An antibody Fv against a COX assembly mitochondrial protein

We began with an antibody Fv set against the helices of a COX assembly mitochondrial protein from Triparma laevis, possibly a single domain of it. Nothing was measured at the bench: every structure and outcome here was computed.

The target sequence: MSSAADRKDTGRDGRLNYSNQAEHALRKELSEIAKTACKENSVALGDCARKEGILVVFKCRKEKDALNSCLNVFTNEKAFEEYKQKRALELSQK

The starting design: VH: QVQLQESGPGLVEPSGTLSLTCAVSGGSISGSYSWTWVRQTPGTGLEWIGEINKSGKTKYNPSLKSRVTISVDKSKNQFSLKLSSVIAADTAAYYCARGLLFFSYFDYWGQGTLVTVSS VL: DIQMTQSPSSLSASVGDRVSITCRASQNIGSRLNWYQQKPGKAPKLLINAASYLQSGVPSRVSGSGSGTDFTLTISSLQSEDFATYYCQQDFYRPLTFGQGTKVEIK

Co-folded model of the target and the binder:
Amino acid sequence: MSSAADRKDTGRDGRLNYSNQAEHALRKELSEIAKTACKENSVALGDCARKEGILVVFKCRKEKDALNSCLNVFTNEKAFEEYKQKRALELSQK
Amino acid sequence: QVQLQESGPGLVEPSGTLSLTCAVSGGSISGSYSWTWVRQTPGTGLEWIGEINKSGKTKYNPSLKSRVTISVDKSKNQFSLKLSSVIAADTAAYYCARGLLFFSYFDYWGQGTLVTVSS
Amino acid sequence: DIQMTQSPSSLSASVGDRVSITCRASQNIGSRLNWYQQKPGKAPKLLINAASYLQSGVPSRVSGSGSGTDFTLTISSLQSEDFATYYCQQDFYRPLTFGQGTKVEIK
Repeated sequence: MSSAADRKDTGRDGRLNYSNQAEHALRKELSEIAKTACKENSVALGDCARKEGILVVFKCRKEKDALNSCLNVFTNEKAFEEYKQKRALELSQK
Repeated sequence: QVQLQESGPGLVEPSGTLSLTCAVSGGSISGSYSWTWVRQTPGTGLEWIGEINKSGKTKYNPSLKSRVTISVDKSKNQFSLKLSSVIAADTAAYYCARGLLFFSYFDYWGQGTLVTVSS
Repeated sequence: DIQMTQSPSSLSASVGDRVSITCRASQNIGSRLNWYQQKPGKAPKLLINAASYLQSGVPSRVSGSGSGTDFTLTISSLQSEDFATYYCQQDFYRPLTFGQGTKVEIK
């Protein structure tokens, strides 16, 4: 059952190789974590949208920018590489 | 908005059990967070005790693992700490805190409660 | 366990001074470093997560930098409300660990 294709490269530099399907799943996990972390910004945008209605594009730019900035803290490429390393360490310790 | 408040006895006899509860208000304990206990002394500084998520899964500091139980009560929106077989070195200010799951920085803290282990 | 070592242990500075506090991790933690401020009798307050990202309500004179093992918290123009003890904390490895603290005294 075990094969070279299943082996992760966890060499001295700590870089890990995942399948495209596994990376997609990890990005989805990280996105959900980011949504949780940025809930207050999301609520603020939602409140602005309810107040301004169809003018949300023009009147709520600060709220939108704050939410996007918050989300990017967790989902940028550097953060994603760190998340992959953390999850691989958790799996190898089973 | 989210507020955490510790409660429990401030004095515990040696070899007894320290028992604290953290009440969460302004938010739900069922969120995807790590619900955490941290303690502080002038000598040892800040020490992470352990955490629990909404599903009841725990992680403990290995230095305390044999004596620590953290639990969650979703119906009361609370989580708790028990530390058994206490000694003088367990005298500390105890804080509850909310951390993000996986990225465990603590954005909300309780005000802290001093627990003294003494005769 | 990852040891977090802060320096200096304490410092005295005047209002308007630029101060810097360093934090060193015993192993590479990427950018998984958080900074807290604590005033006497109060719980710690989160200032920065992920080495450099300021929390809401934290004044822009506070900044963080670094990655890997070496991190710095900087206050560019010290104010009287910045008198406090500052802690770093890593969240890459369990157990989570804190630095021993740096006390900033304003004089």

Numbering runs sequentially along each chain, rather than by an antibody scheme. Heavy-chain CDR-H3 lay across a largely hydrophobic patch, with Leu100, Phe102, Phe103 and Tyr105 together covering target Leu30, Ile33, Ala37, Phe74 and Tyr83. Light-chain Phe92 and Tyr93, in CDR-L3, lay along the helix bearing target Lys86 and Leu89. Light-chain Tyr53 rested on target Val73, and light-chain Ser31 hydrogen-bonded to target Glu82. Each trial altered the best design so far, which we will call the working design, and was compared with it.

Trial 1. The first swap was heavy-chain p.Tyr33Asp, in CDR-H1, where the tyrosine had rested against target Thr36. Binding was predicted to worsen, and the starting design stayed. The variant could not be placed reliably, so we had no new contacts to read. A short, charged aspartate was probably a poor substitute for the ring's broad surface.

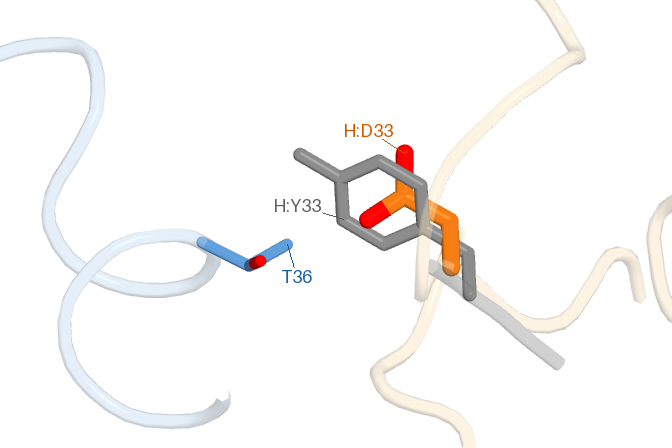
Heavy-chain p.Tyr33Asp beside target Thr36, with the old side chain gray, the new one orange and target residues blue, as in all the close-ups. Each close-up shows one of several predicted models, with close polar atoms joined by dashes; the text follows the consensus of the predictions, so the two can differ.

Trial 2. Heavy-chain p.Phe103Met replaced a CDR-H3 ring that touched target Leu30, Ile33, Phe74 and Tyr83. The substitution enhanced predicted affinity and entered the working design. Methionine kept only Phe74 and Tyr83, while light-chain Arg94 gained a backbone hydrogen bond to target Gln93. The contacts hardly explain the gain, though a nonaromatic chain may have fitted more easily between the target's rings.

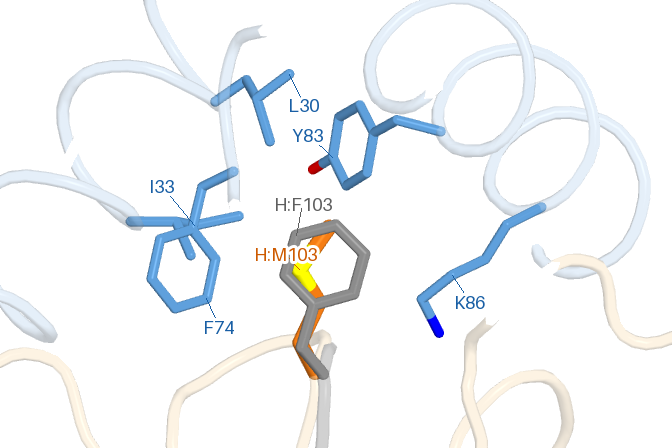
Heavy-chain p.Phe103Met with target Leu30, Ile33, Phe74, Tyr83 and Lys86.

Trial 3. Heavy-chain p.Ser32Tyr enlarged a CDR-H1 residue that only grazed target Thr36. The modelled grip on the target tightened, and the swap was kept. Tyrosine lay against target Glu32, Ile33 and Thr36, and heavy-chain Met103 now reached target Lys86. The ring probably covered a stretch of helix that serine was too short to use.

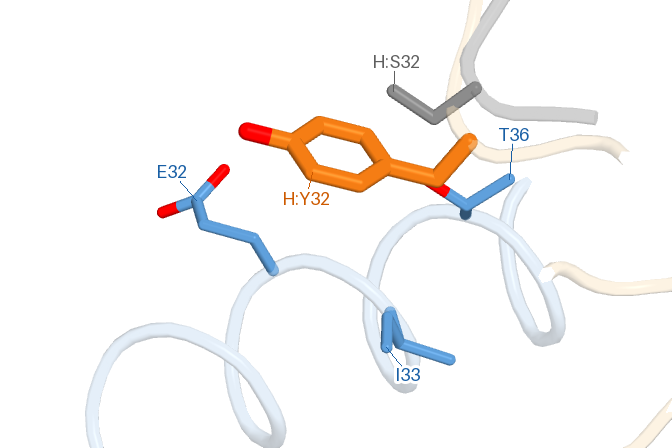
Heavy-chain p.Ser32Tyr with target Glu32, Ile33 and Thr36.

Trial 4. Next came light-chain p.Phe92Asp. This CDR-L3 phenylalanine had leaned on target Lys86 and Leu89, with a backbone hydrogen bond to the lysine. The predicted verdict was greatly reduced binding, and the swap was dropped. No dependable pose emerged. Although aspartate can pair with lysine, this spot seemed to need a ring against the lysine's hydrocarbon stem and the neighbouring leucine.

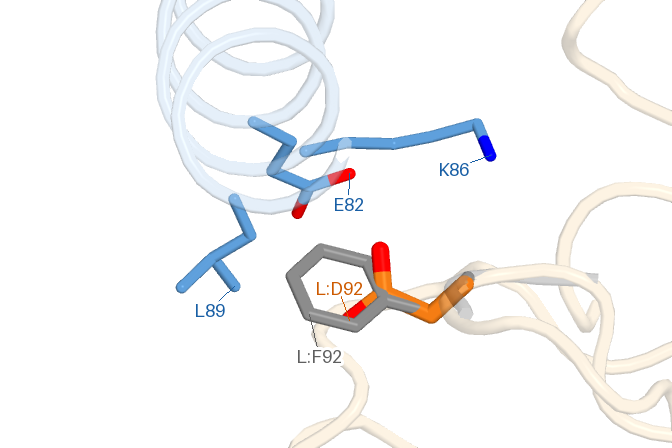
Light-chain p.Phe92Asp, overlaid on the earlier design's pose, with target Glu82, Lys86 and Leu89.

Trial 5. Heavy-chain p.Lys57Ala came together with light-chain p.Asp91Pro. The lysine, in CDR-H2, had no lasting target contact, while the CDR-L3 aspartate had a backbone hydrogen bond to target Lys86. Computed binding worsened sharply, so neither was kept. The variant's position on the target was uncertain. Proline restricts the backbone and may have distorted CDR-L3, but this trial could not separate the swaps.

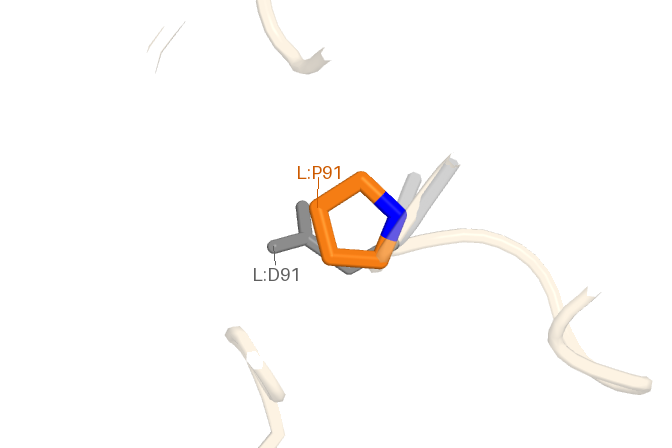
Light-chain p.Asp91Pro, overlaid on the earlier design's pose, with no target residue near enough to draw.

Trial 6. Here heavy-chain p.Leu100Phe joined light-chain p.Tyr53Gly and p.Arg94Lys. The leucine had touched target Ile33, Thr36, Ala37 and Phe74, and the CDR-L2 tyrosine had covered target Cys70 and Val73. The arginine had formed a salt bridge with target Glu90, close to the like charge of Lys86. The substitutions greatly reduced predicted affinity and were discarded. Phenylalanine kept only Thr36 and Ala37, glycine scarcely reached Val73, and lysine lost the salt bridge. Any of these losses could have contributed.

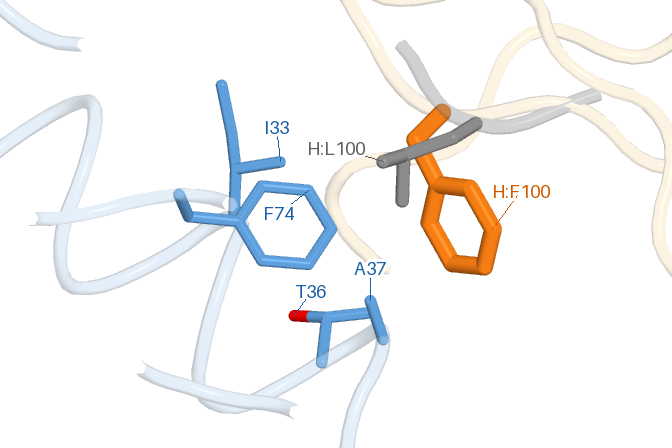
Heavy-chain p.Leu100Phe with target Ile33, Thr36, Ala37 and Phe74.

Trial 7. Light-chain p.Asp91Thr changed, on its own, the aspartate with the backbone hydrogen bond to target Lys86. The predicted grip loosened dramatically, and aspartate stayed. Again there was no trustworthy pose. Threonine offers the same backbone groups, so that bond alone does not explain the result. Aspartate may have held the loop in shape or offset the lysine's charge, which would also fit the proline variant.

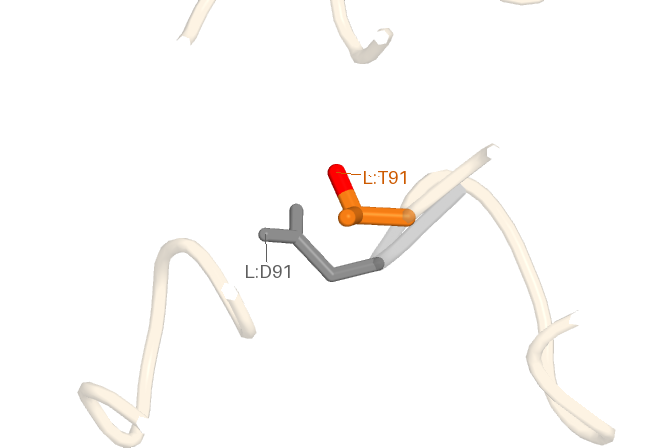
Light-chain p.Asp91Thr, with no target residue near enough to draw.

Trial 8. Heavy-chain p.Phe102Arg replaced a CDR-H3 ring lying against target Glu29, Ile33, Tyr83 and Arg87, with a backbone hydrogen bond to Lys86. The computed verdict was essentially unchanged binding, and the working design stood. Arginine retained the backbone bond and formed a salt bridge with Glu29, but it lost Ile33 and brought its charge near Arg87. The gains and costs plausibly cancelled.

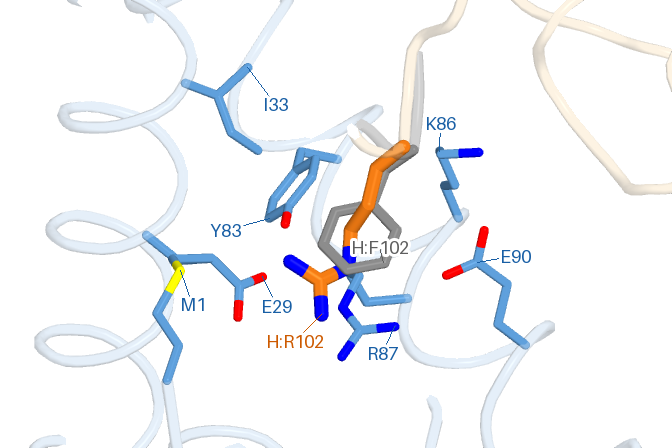
Heavy-chain p.Phe102Arg with target residues including Glu29, Ile33, Tyr83, Lys86 and Arg87.

Trial 9. Heavy-chain p.Lys59Asn and p.Met103Leu were made together. The CDR-H2 lysine had sat near the like charge of target Lys94, and the methionine had touched target Leu30, Phe74, Tyr83 and Lys86. Predicted binding improved, and both swaps were carried forward. Asparagine made no lasting contact, while leucine kept all of methionine's partners except Leu30. Relief of charge repulsion may have helped, as might leucine's lower flexibility, but neither swap was tested alone.

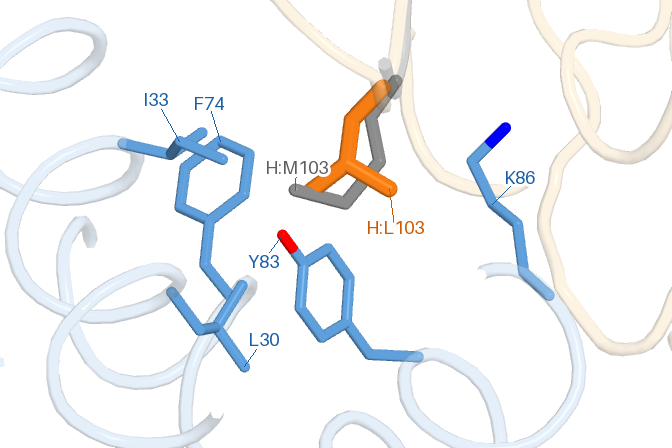
Heavy-chain p.Met103Leu with target Leu30, Ile33, Phe74, Tyr83 and Lys86.

Trial 10. Three heavy-chain swaps fell in CDR-H3: p.Leu100Ala, p.Phe102Tyr and p.Tyr105Trp. Leu100 had spanned target Ile33, Thr36, Ala37 and Phe74; Phe102 had met target Glu29, Ile33, Tyr83, Lys86 and Arg87; and Tyr105 had rested on target Phe74. The substitutions lowered modelled affinity and were set aside. Alanine only brushed Thr36, the new tyrosine lost Lys86 and Arg87, and tryptophan lay over Ile33, Thr36 and Ala37. Heavy-chain Tyr32 also lost target Glu32 and Thr36. The loop seemed to have repacked less favorably, with no single swap identifiable as the cause.

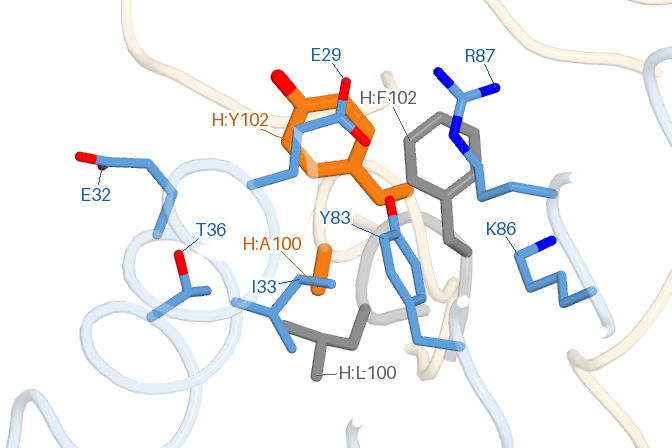
Heavy-chain p.Phe102Tyr and p.Leu100Ala with target residues including Glu29, Ile33, Thr36, Tyr83 and Arg87.

Trial 11. Heavy-chain p.Leu100Lys and p.Leu103Phe accompanied light-chain p.Phe92Tyr. The two leucines had together covered target Ile33, Thr36, Ala37, Phe74, Tyr83 and Lys86, and the phenylalanine had met target Lys86 and Leu89. The expected grip loosened markedly, and all three were dropped. The model found no convincing placement. Burying lysine's charge in a hydrophobic patch could have been costly, though the other swaps may share the blame.

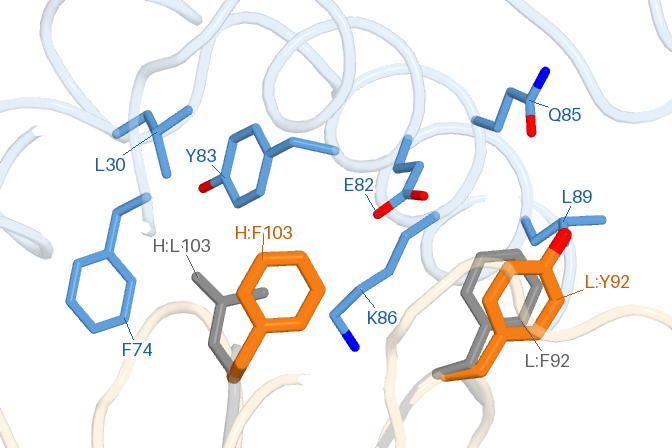
Heavy-chain p.Leu103Phe and light-chain p.Phe92Tyr, overlaid on the earlier design's pose, with target residues including Phe74, Tyr83, Lys86 and Leu89.

Trial 12. Light-chain p.Phe92Leu put an aliphatic side chain where the ring had lain on target Lys86 and Leu89. The predicted verdict was much weaker binding, so phenylalanine remained. Leucine merely skimmed target Glu82, Gln85 and Lys86, losing both Leu89 and the backbone hydrogen bond. Taken with the aspartate result, this suggested that the ring's size and flat shape mattered beyond hydrophobicity alone.

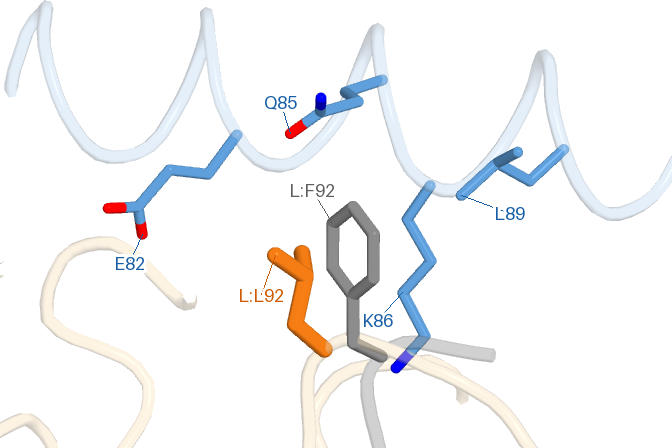
Light-chain p.Phe92Leu with target Glu82, Gln85, Lys86 and Leu89.

Trial 13. Heavy-chain p.Lys57Ser and p.Phe102Tyr were combined with light-chain p.Arg94Tyr. Lys57 had no persistent partner; Phe102 had met target Glu29, Ile33, Tyr83, Lys86 and Arg87; and Arg94 had a backbone hydrogen bond to target Gln93. Computed binding improved, and all three entered the working design. Serine grazed target Lys94, and light-chain Tyr94 settled against target Glu90. Heavy-chain Tyr102 lost Tyr83 but added a hydrogen bond to Arg87, while light-chain Phe92 lost Leu89 and its backbone bond. Shedding positive charge near a lysine-bearing stretch of target may have helped. The new hydrogen bond may have too, but it was absent with Tyr102 in trial 10, and the credit could not be divided.

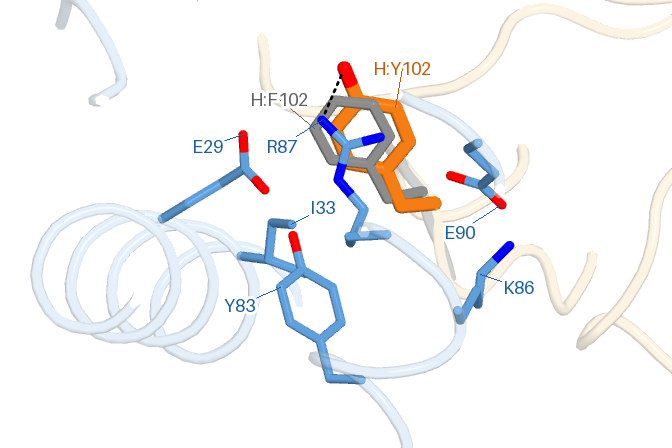
Heavy-chain p.Phe102Tyr with target Glu29, Ile33, Tyr83, Lys86, Arg87 and Glu90.

Trial 14. Heavy-chain p.Asn53Arg, in CDR-H2, and p.Ser104Asn, in CDR-H3, came with light-chain p.Tyr93Ser. Neither heavy-chain residue had held a regular contact, while the tyrosine had rested on target Leu89. The substitutions reduced predicted affinity and were not retained. Yet arginine formed a salt bridge with target Glu90, asparagine hydrogen-bonded to target Lys86, and serine still touched Leu89. Light-chain Phe92 did lose Lys86, so the new polar bonds may not have repaid the lost aromatic packing.

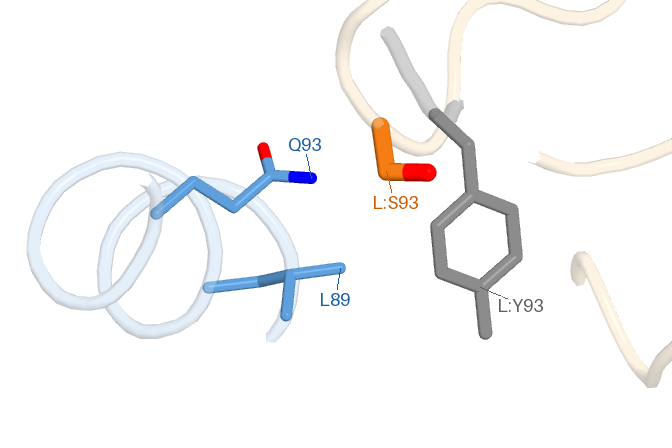
Light-chain p.Tyr93Ser with target Leu89 and Gln93.

Trial 15. Heavy-chain p.Leu100Tyr altered only the leucine touching target Ile33, Thr36, Ala37 and Phe74. The modelled grip loosened, and leucine stayed. Like phenylalanine earlier, tyrosine kept just Thr36 and Ala37, and heavy-chain Tyr102 lost target Ile33 and its hydrogen bond to Arg87. Leucine's branched shape apparently bridged Ile33 and Phe74 in a way that neither the rings nor alanine could.

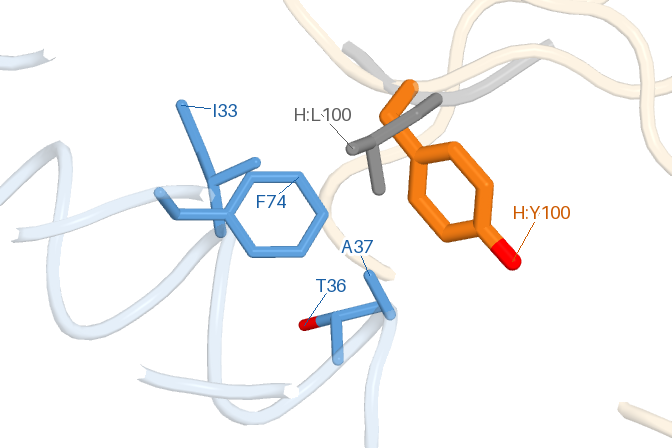
Heavy-chain p.Leu100Tyr with target Ile33, Thr36, Ala37 and Phe74.

The best design overall came from trial 13: VH: QVQLQESGPGLVEPSGTLSLTCAVSGGSISGYYSWTWVRQTPGTGLEWIGEINKSGSTNYNPSLKSRVTISVDKSKNQFSLKLSSVIAADTAAYYCARGLLYLSYFDYWGQGTLVTVSS VL: DIQMTQSPSSLSASVGDRVSITCRASQNIGSRLNWYQQKPGKAPKLLINAASYLQSGVPSRVSGSGSGTDFTLTISSLQSEDFATYYCQQDFYYPLTFGQGTKVEIK

Relative to the start, it carried heavy-chain p.Ser32Tyr, p.Lys57Ser, p.Lys59Asn, p.Phe102Tyr and p.Phe103Leu, plus light-chain p.Arg94Tyr. Its predicted binding was far better than the starting design's, and its interface was modelled with confidence.

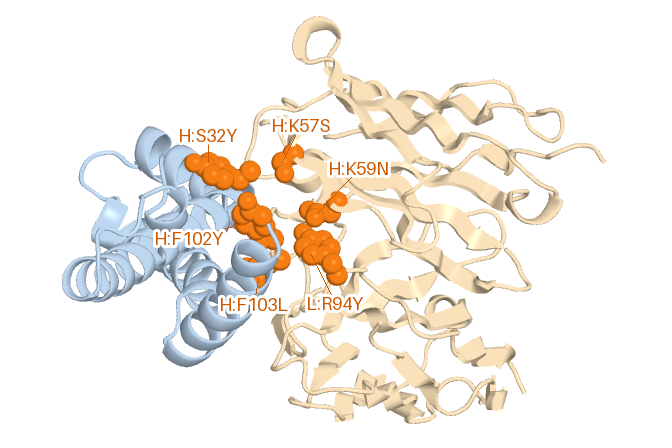
The whole final complex, with the target pale blue, the binder pale orange and the side chains that differ from the start as orange spheres.

So what did this target want? On the heavy chain, the predictions favored leucine at 100, bridging target Ile33 and Phe74, and a nonaromatic hydrophobic residue at 103, against target Tyr83. They favored tyrosines at 32 and 33, along the helix bearing target Thr36. Heavy-chain position 102 was more tolerant, with arginine about matching phenylalanine and tyrosine appearing in the best design.

On the light chain, the predictions favored Asp91 and Phe92 beside target Lys86. The best design also had Tyr53, Tyr93 and Tyr94 against target Val73, Leu89 and Glu90, respectively, though none was tested alone. Grouped swaps likewise hinted that neutral residues suited the region near target Lys86 and Lys94 better than positive ones.

The predictions argued against a ring at heavy-chain 100, against replacing light-chain Asp91, and against giving up the rings at heavy-chain 33 or light-chain 92. Neither variant that added a salt bridge improved predicted binding, so close packing looked like the thing to protect first.